Q: The target is the ribonuclease P protein component from Bacteroidales, possibly one domain of it: MPASNKLSFRKEERLCSRKLIDKLFCGGVSRSMTAFPLRAIYLLIEEGTGGGKVQVLVSVPKKQLKLAVKRNRVKRQVREAYRRNKQILFDKLTPQKQLLIAFIWIDNQLHDSTNVQSKVVNLLNRIAERL

The starting binder is a nanobody, numbered sequentially along its chain: QVQLVESGGGVVQAGGSLRLSCAASGSDFSRYAVAWYRQAPGNVRRLVAAISSDGDDTNYEDSVRGRFTISRDNAENTVSLQMNSLKPEDTAIYYCNVRFYDEEDDSLYDSWGQGTQVTVSS

In silico complex, binder last:
Amino acid sequence: MPASNKLSFRKEERLCSRKLIDKLFCGGVSRSMTAFPLRAIYLLIEEGTGGGKVQVLVSVPKKQLKLAVKRNRVKRQVREAYRRNKQILFDKLTPQKQLLIAFIWIDNQLHDSTNVQSKVVNLLNRIAERL
Amino acid sequence: QVQLVESGGGVVQAGGSLRLSCAASGSDFSRYAVAWYRQAPGNVRRLVAAISSDGDDTNYEDSVRGRFTISRDNAENTVSLQMNSLKPEDTAIYYCNVRFYDEEDDSLYDSWGQGTQVTVSS
């Protein structure tokens, strides 16, 4: 697949740092927006050591979807949509900045992949406008 | 669920100081980043200050930077907001807030206290 590295979702692009997760959710300066059935919370920070330029967390709460197979399906849908469309963000980021994003599922039902991709793209464009 | 109780509000003259306190019950505060918000009459709730779970990182809204200090005492399970050089525009209801991501249930939690009134007279 040509350009497969540009469309990958690498380990360093996954938001796993407890300190960065705390900043994203509790730093007080993160921004939030909704494109049902998704909510995005994001925070632009100064370039640090380690981790990718954009780091992504996908949250699918157990209280919304009880079955693990359904939650994993949603996570795959959201990650795939991000992976294919993340260049929207990279075109707008400066070398000195990193971006943290959480995509949060806010519905108790599954949605088809076309709808999920449409909403991820909507959120990515709106975030990019503010970068 | 964390239950939050604010205290320390009151009436003070401009230039004075107050110390707000937020206490948690039924839960260990040391797991959570904590923020203070305020809401003036007719306005939306706005961030004032936030402190990370370990206390190492703080953030302040520009209008209070240098006048307000957020701190935490995890042994006493409390977070405080020291407010110095108070101005009439600081008059608001002040709310304590915790937000945390629980990896086990993959959920963001958001809890608020009842609020404490601060009134700064000129």

A: Every structure and outcome here is a computed prediction, and none has been checked by experiment.

Q: The first step is S53K/S107N. How does it fare?

A: It comes out about level with the start in the prediction. In the binder's CDR2, S53 hydrogen bonds to target D22, which lysine only grazes. In CDR3, S107 brushes target S59, P61 and K62, while asparagine settles against P61. A loss and a gain may cancel, and the start remains the working design.

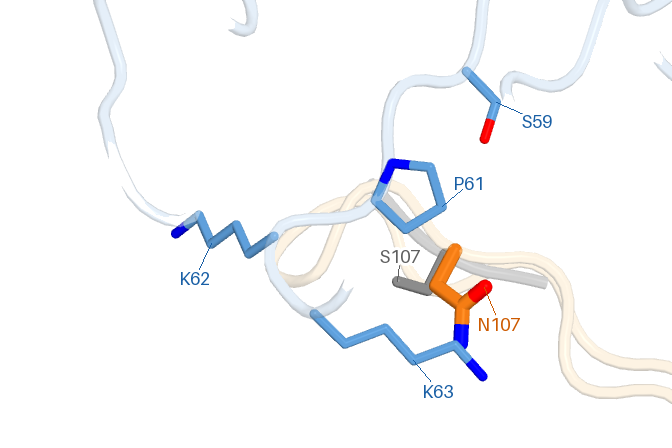
S107N beside target S59, P61, K62 and K63, with the old side chain gray, the new one orange and target residues blue. In every panel, a dashed line is a polar contact in that particular model; some don't hold up in repeat predictions, and the text doesn't count them.

Q: What about S53T alone?

A: The prediction puts it behind. Threonine keeps the hydrogen bond to target D22, and the binder's A33 and R99 even gain contacts, so the interactions do not explain the setback. Serine stays.

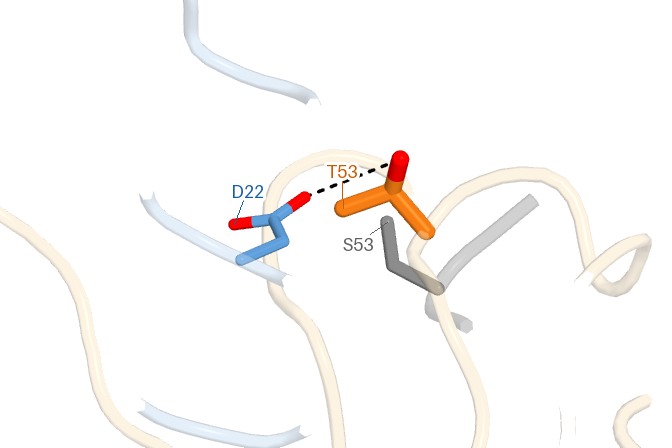
S53T next to target D22.

Q: And E103L/S107D, both in CDR3?

A: This pair comes out ahead and becomes the working design. Binder position 103 trades a salt bridge with target R18 for nonpolar contact with C16 and I21, a natural fit for leucine. Binder D107 lies against target K62 and hydrogen bonds to its backbone, while the binder's E104 and D105 lose their backbone bonds to that residue. Elsewhere, binder F100 meets target R18, binder A33 meets target D22, and binder D57 forms a salt bridge with target K19. Neither substitution can take the credit alone.

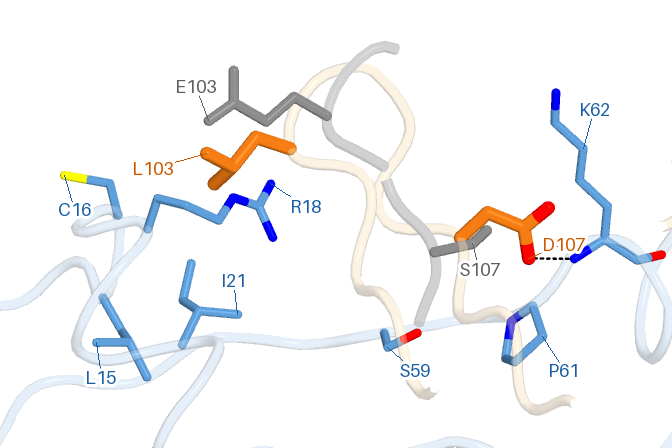
E103L/S107D near target C16, R18, I21, P61 and K62, with the old binder laid onto the new pose.

Q: What happens with A50I/D106Y?

A: It falls far behind the working design. In the binder's CDR2, A50 only skims target C26, whereas isoleucine rests on G27. Binder D106 forms salt bridges with target K75 and R79; tyrosine keeps the backbone hydrogen bond to target S59 and still touches K75, but has no charge to offer. Losing that pairing is a plausible cost, though the bulk at 50 may contribute too.

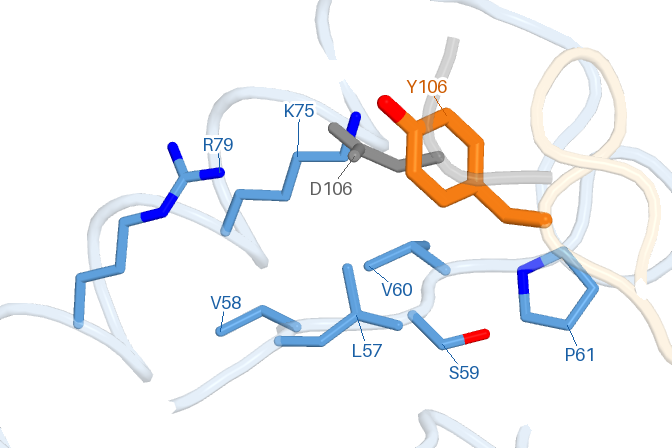
D106Y among target S59, V60, K75 and R79.

Q: How does D107E do?

A: It lands far behind in the prediction, despite keeping the charge. Glutamate still bonds to the backbone of target K62 and also touches P61, but the binder's D105 loses its contact and salt bridge with K62. The longer side chain may disturb how its neighbors in the loop sit.

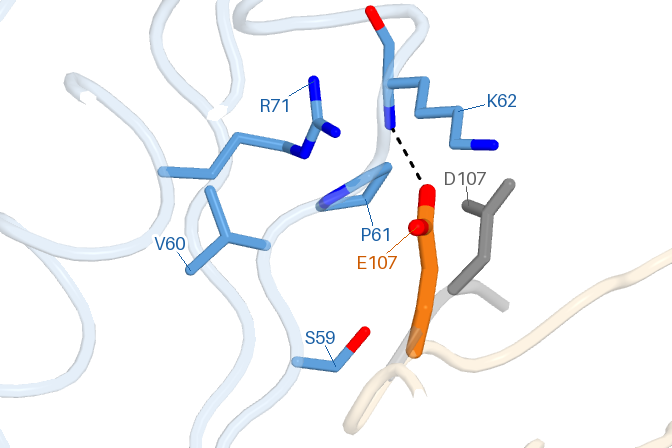
D107E beside target P61 and K62.

Q: And L108I, further along CDR3?

A: That comes out behind. Both isomers touch target F25 and I104, but the rest of the loop shifts. The binder's F100 and Y101 lose their contacts with target R18, and its L103 leaves target C16, although backbone bonds to target K62 return. Branching nearer the backbone may suit this loop less well.

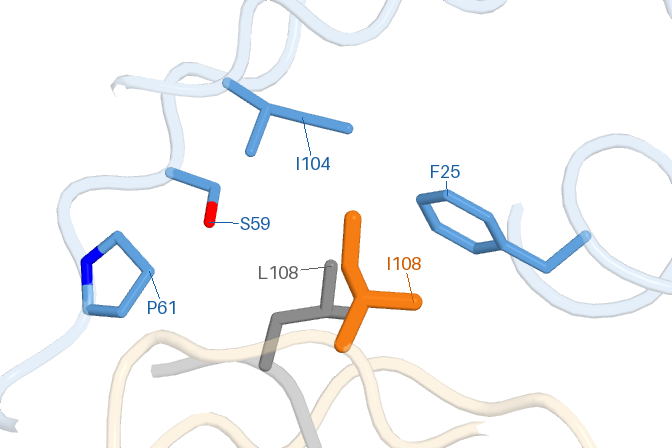
L108I against target F25 and I104.

Q: What does Y101M do?

A: It puts the design far behind. Binder Y101, in CDR3, lies against target I21, F25, L57 and S59, and its backbone hydrogen bonds to target R18. Methionine reaches the same largely hydrophobic patch, but without that bond. A flat, rigid ring probably fills the site better than a flexible chain.

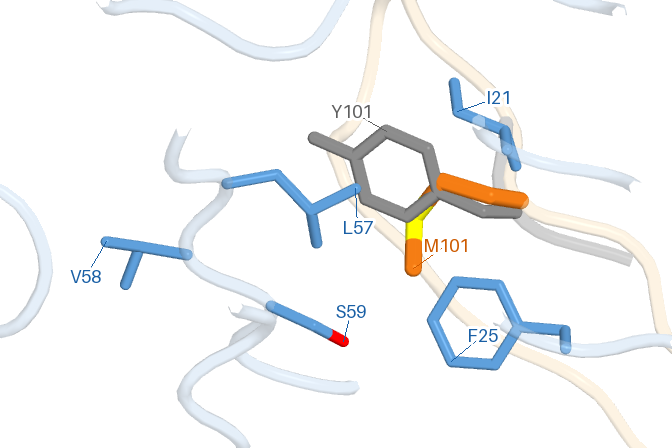
Y101M at target I21, F25, L57 and S59.

Q: How about R31K, in CDR1?

A: The prediction is essentially unchanged. Neither residue makes lasting contact with the target, and the charge is the same. The working design keeps arginine.

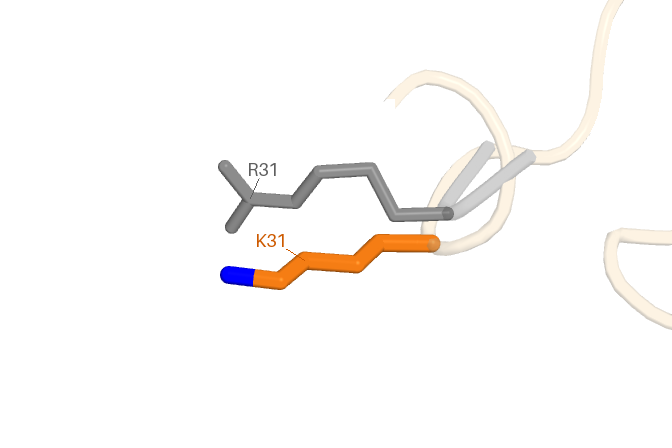
R31K, with no target residue close enough to be drawn.

Q: And R99K, in CDR3?

A: It comes out ahead, so K99 joins L103 and D107 in the working design. Binder R99 rests on target F25 and hydrogen bonds to its backbone; lysine keeps only the side-chain contact. The slimmer residue may be easier to accommodate, but the contacts alone do not account for the gain.

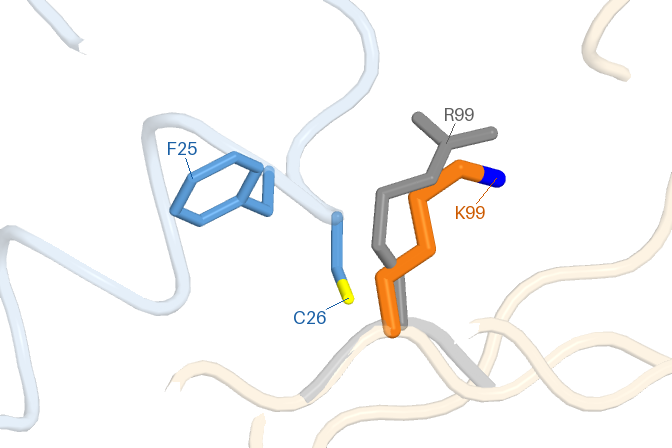
R99K beside target F25 and C26.

Q: What comes of A33R/F100W?

A: The pair ends up far behind. In the binder's CDR1, arginine touches target D22 and C26 just as alanine does, while in CDR3 tryptophan loses the contact F100 has with target R18. The binder's L47, A50 and D57 also let go of target G28, G27 and K19, respectively. Extra bulk may push the surfaces apart, though either substitution could be responsible.

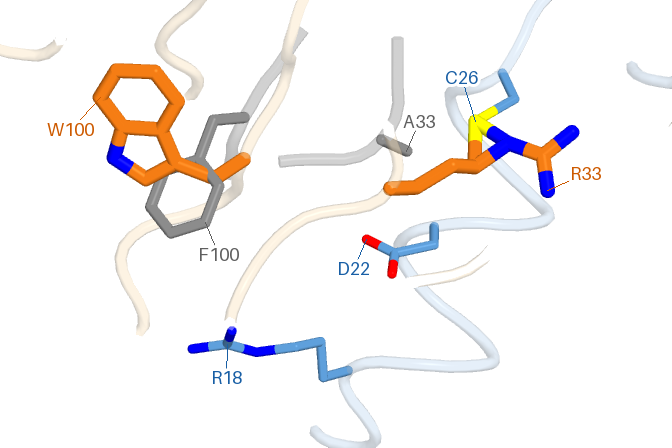
A33R/F100W near target R18, D22 and C26.

Q: What about A50L?

A: It trails the working design. Binder A50 now sits against target G27, and leucine contacts C26 instead. Glycine lets a partner approach the backbone closely, which may suit a small methyl group better than a larger side chain.

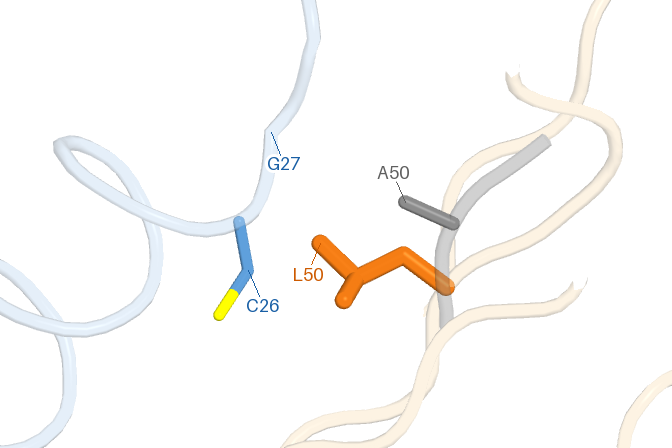
A50L next to target C26 and G27.

Q: And A50S/Y101M?

A: This also comes out behind. Binder S50 leaves target G27 and hydrogen bonds to the backbone of C26, and binder S53 gains bonds to target D22. Binder M101 keeps the backbone bond to target R18 and the contacts with L57 and S59, but loses I21 and F25. The deficit is smaller than with Y101M alone, but the working design has changed since, so serine cannot be credited with a rescue.

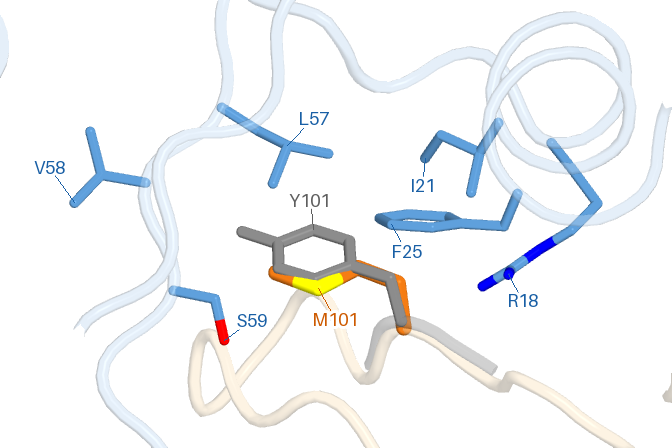
Y101M among target R18, I21, F25, L57 and S59.

Q: How does A33K/D105K fare?

A: The prediction places it far behind. Binder K33 shifts from target D22 to F25 while keeping C26. Binder D105, in CDR3, has a salt bridge with target K62, and its replacement, now of like charge, hardly reaches that lysine. The binder's CDR2 also loses contacts with target G27 and K19. Charge reversal and crowding are both plausible causes.

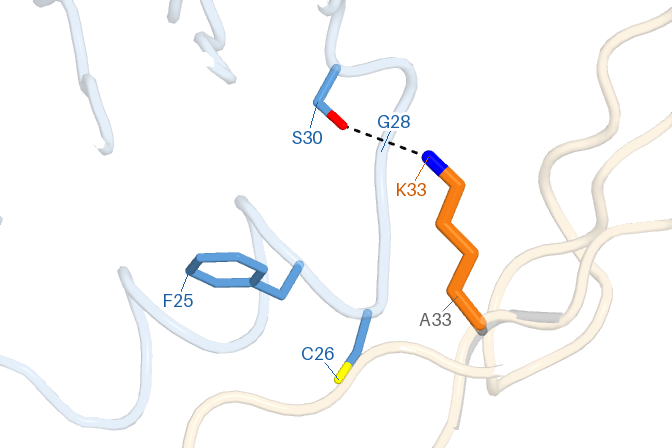
A33K near target F25, C26 and G28, with the old binder laid onto the new pose.

Q: What happens with F100Q/D107A?

A: It drops far behind. Binder Q100 has no stable contact in place of the ring against target R18, and binder R31 ends up near that arginine, positive against positive. Binder A107 still touches target P61 but loses K62, including the hydrogen bond to its backbone. Both losses could matter.

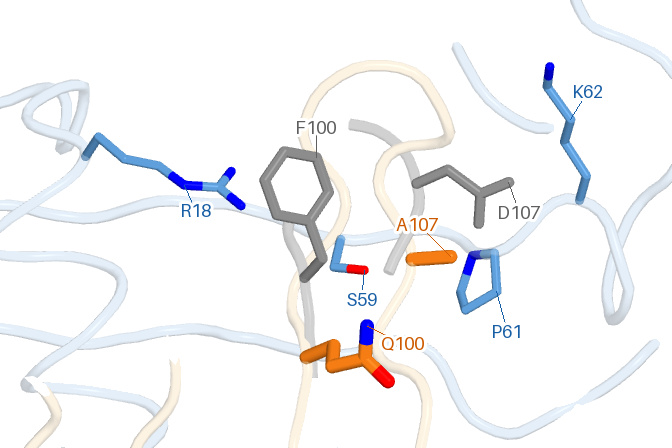
F100Q/D107A near target R18, S59, P61 and K62.

Q: And A33V/D106E?

A: The two designs come out roughly even, so the working design stands. Binder V33 keeps alanine's contacts with target D22 and C26. Binder E106 retains the salt bridge to target R79 and still touches K75, but gives up the K75 salt bridge and the backbone bonds to target S59 and V60. Together, a small hydrophobic residue and a conserved acid seem tolerable.

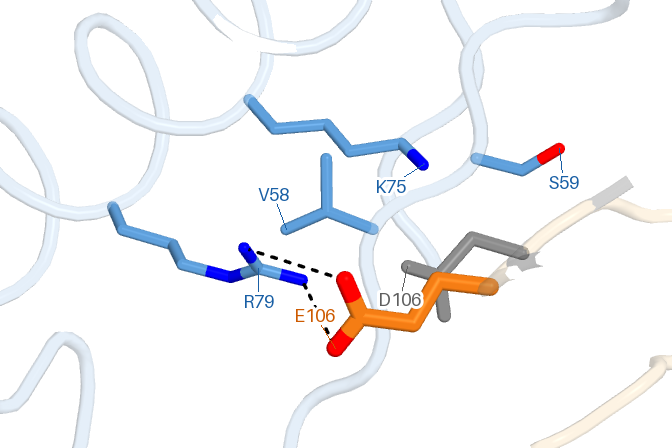
D106E beside target S59, K75 and R79.

Q: What does D107G do?

A: It leaves the design far behind. Binder D107 touches target P61 and K62 and bonds to the K62 backbone, and glycine keeps none of this. It may also loosen the loop. Since glutamate fares badly too, both the length and the chemistry of aspartate appear to matter.

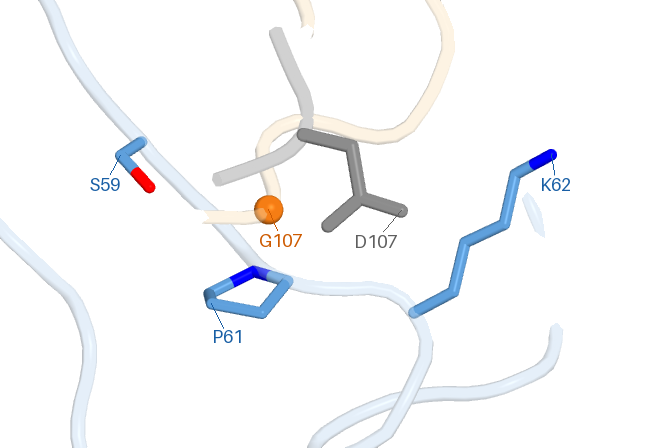
D107G near target S59, P61 and K62.

Q: How about F100L?

A: It comes out behind. Binder L100 loses the contact with target R18, and binder R31 again sits near that like charge; new bonds from binder S53 to target D22 do not make up for it. An aromatic face can pair favorably with arginine, but tryptophan also misses this contact, so phenylalanine's particular size and shape probably count.

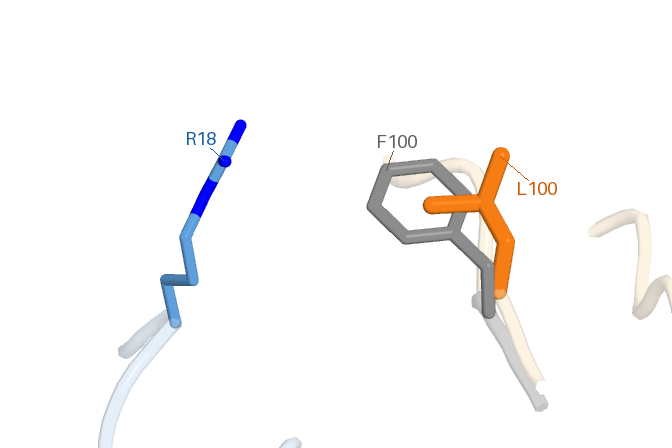
F100L beside target R18.

Q: Which design is best overall?

A: The one carrying R99K/E103L/S107D. It comes out far ahead of the start in the prediction, with a moderately confident modelled interface. Its sequence is: QVQLVESGGGVVQAGGSLRLSCAASGSDFSRYAVAWYRQAPGNVRRLVAAISSDGDDTNYEDSVRGRFTISRDNAENTVSLQMNSLKPEDTAIYYCNVKFYDLEDDDLYDSWGQGTQVTVSS

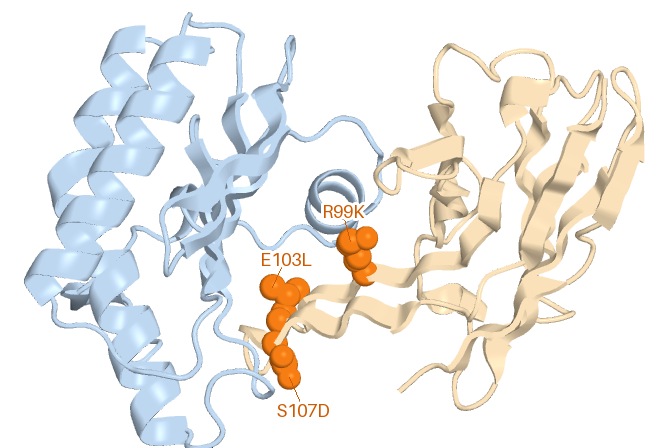
The whole final complex, with the target pale blue, the binder pale orange and the side chains that differ from the start as orange spheres.

Q: What does this target want from a binder?

A: The predictions favor a CDR3 that combines close nonpolar fit with well-placed acids. On the nonpolar side, binder Y101 covers target I21, F25 and L57, binder L108 and K99 lie against target F25, and binder F100 meets target R18. Binder L103 reaches target C16 and I21, though its benefit is seen only together with D107.

On the charged side, the predictions favor aspartate at binder 107 for the backbone of target K62. They also point to acids at binder 105, for the K62 side chain, and 106, for target K75 and R79, although those positions change only in paired substitutions. Outside CDR3, binder D57 pairs with target K19, and small residues seem to suit binder 33 and 50, facing target D22, C26 and G27.

The changes to avoid, by these predictions, are replacing the rings at binder 100 or 101, lengthening or removing the side chain at 107, enlarging 50, and probably putting long basic residues at 33 or dropping the acids at 105 and 106. Even conservative binder substitutions such as S53T and L108I come out behind, so shape appears to matter here as much as chemical class.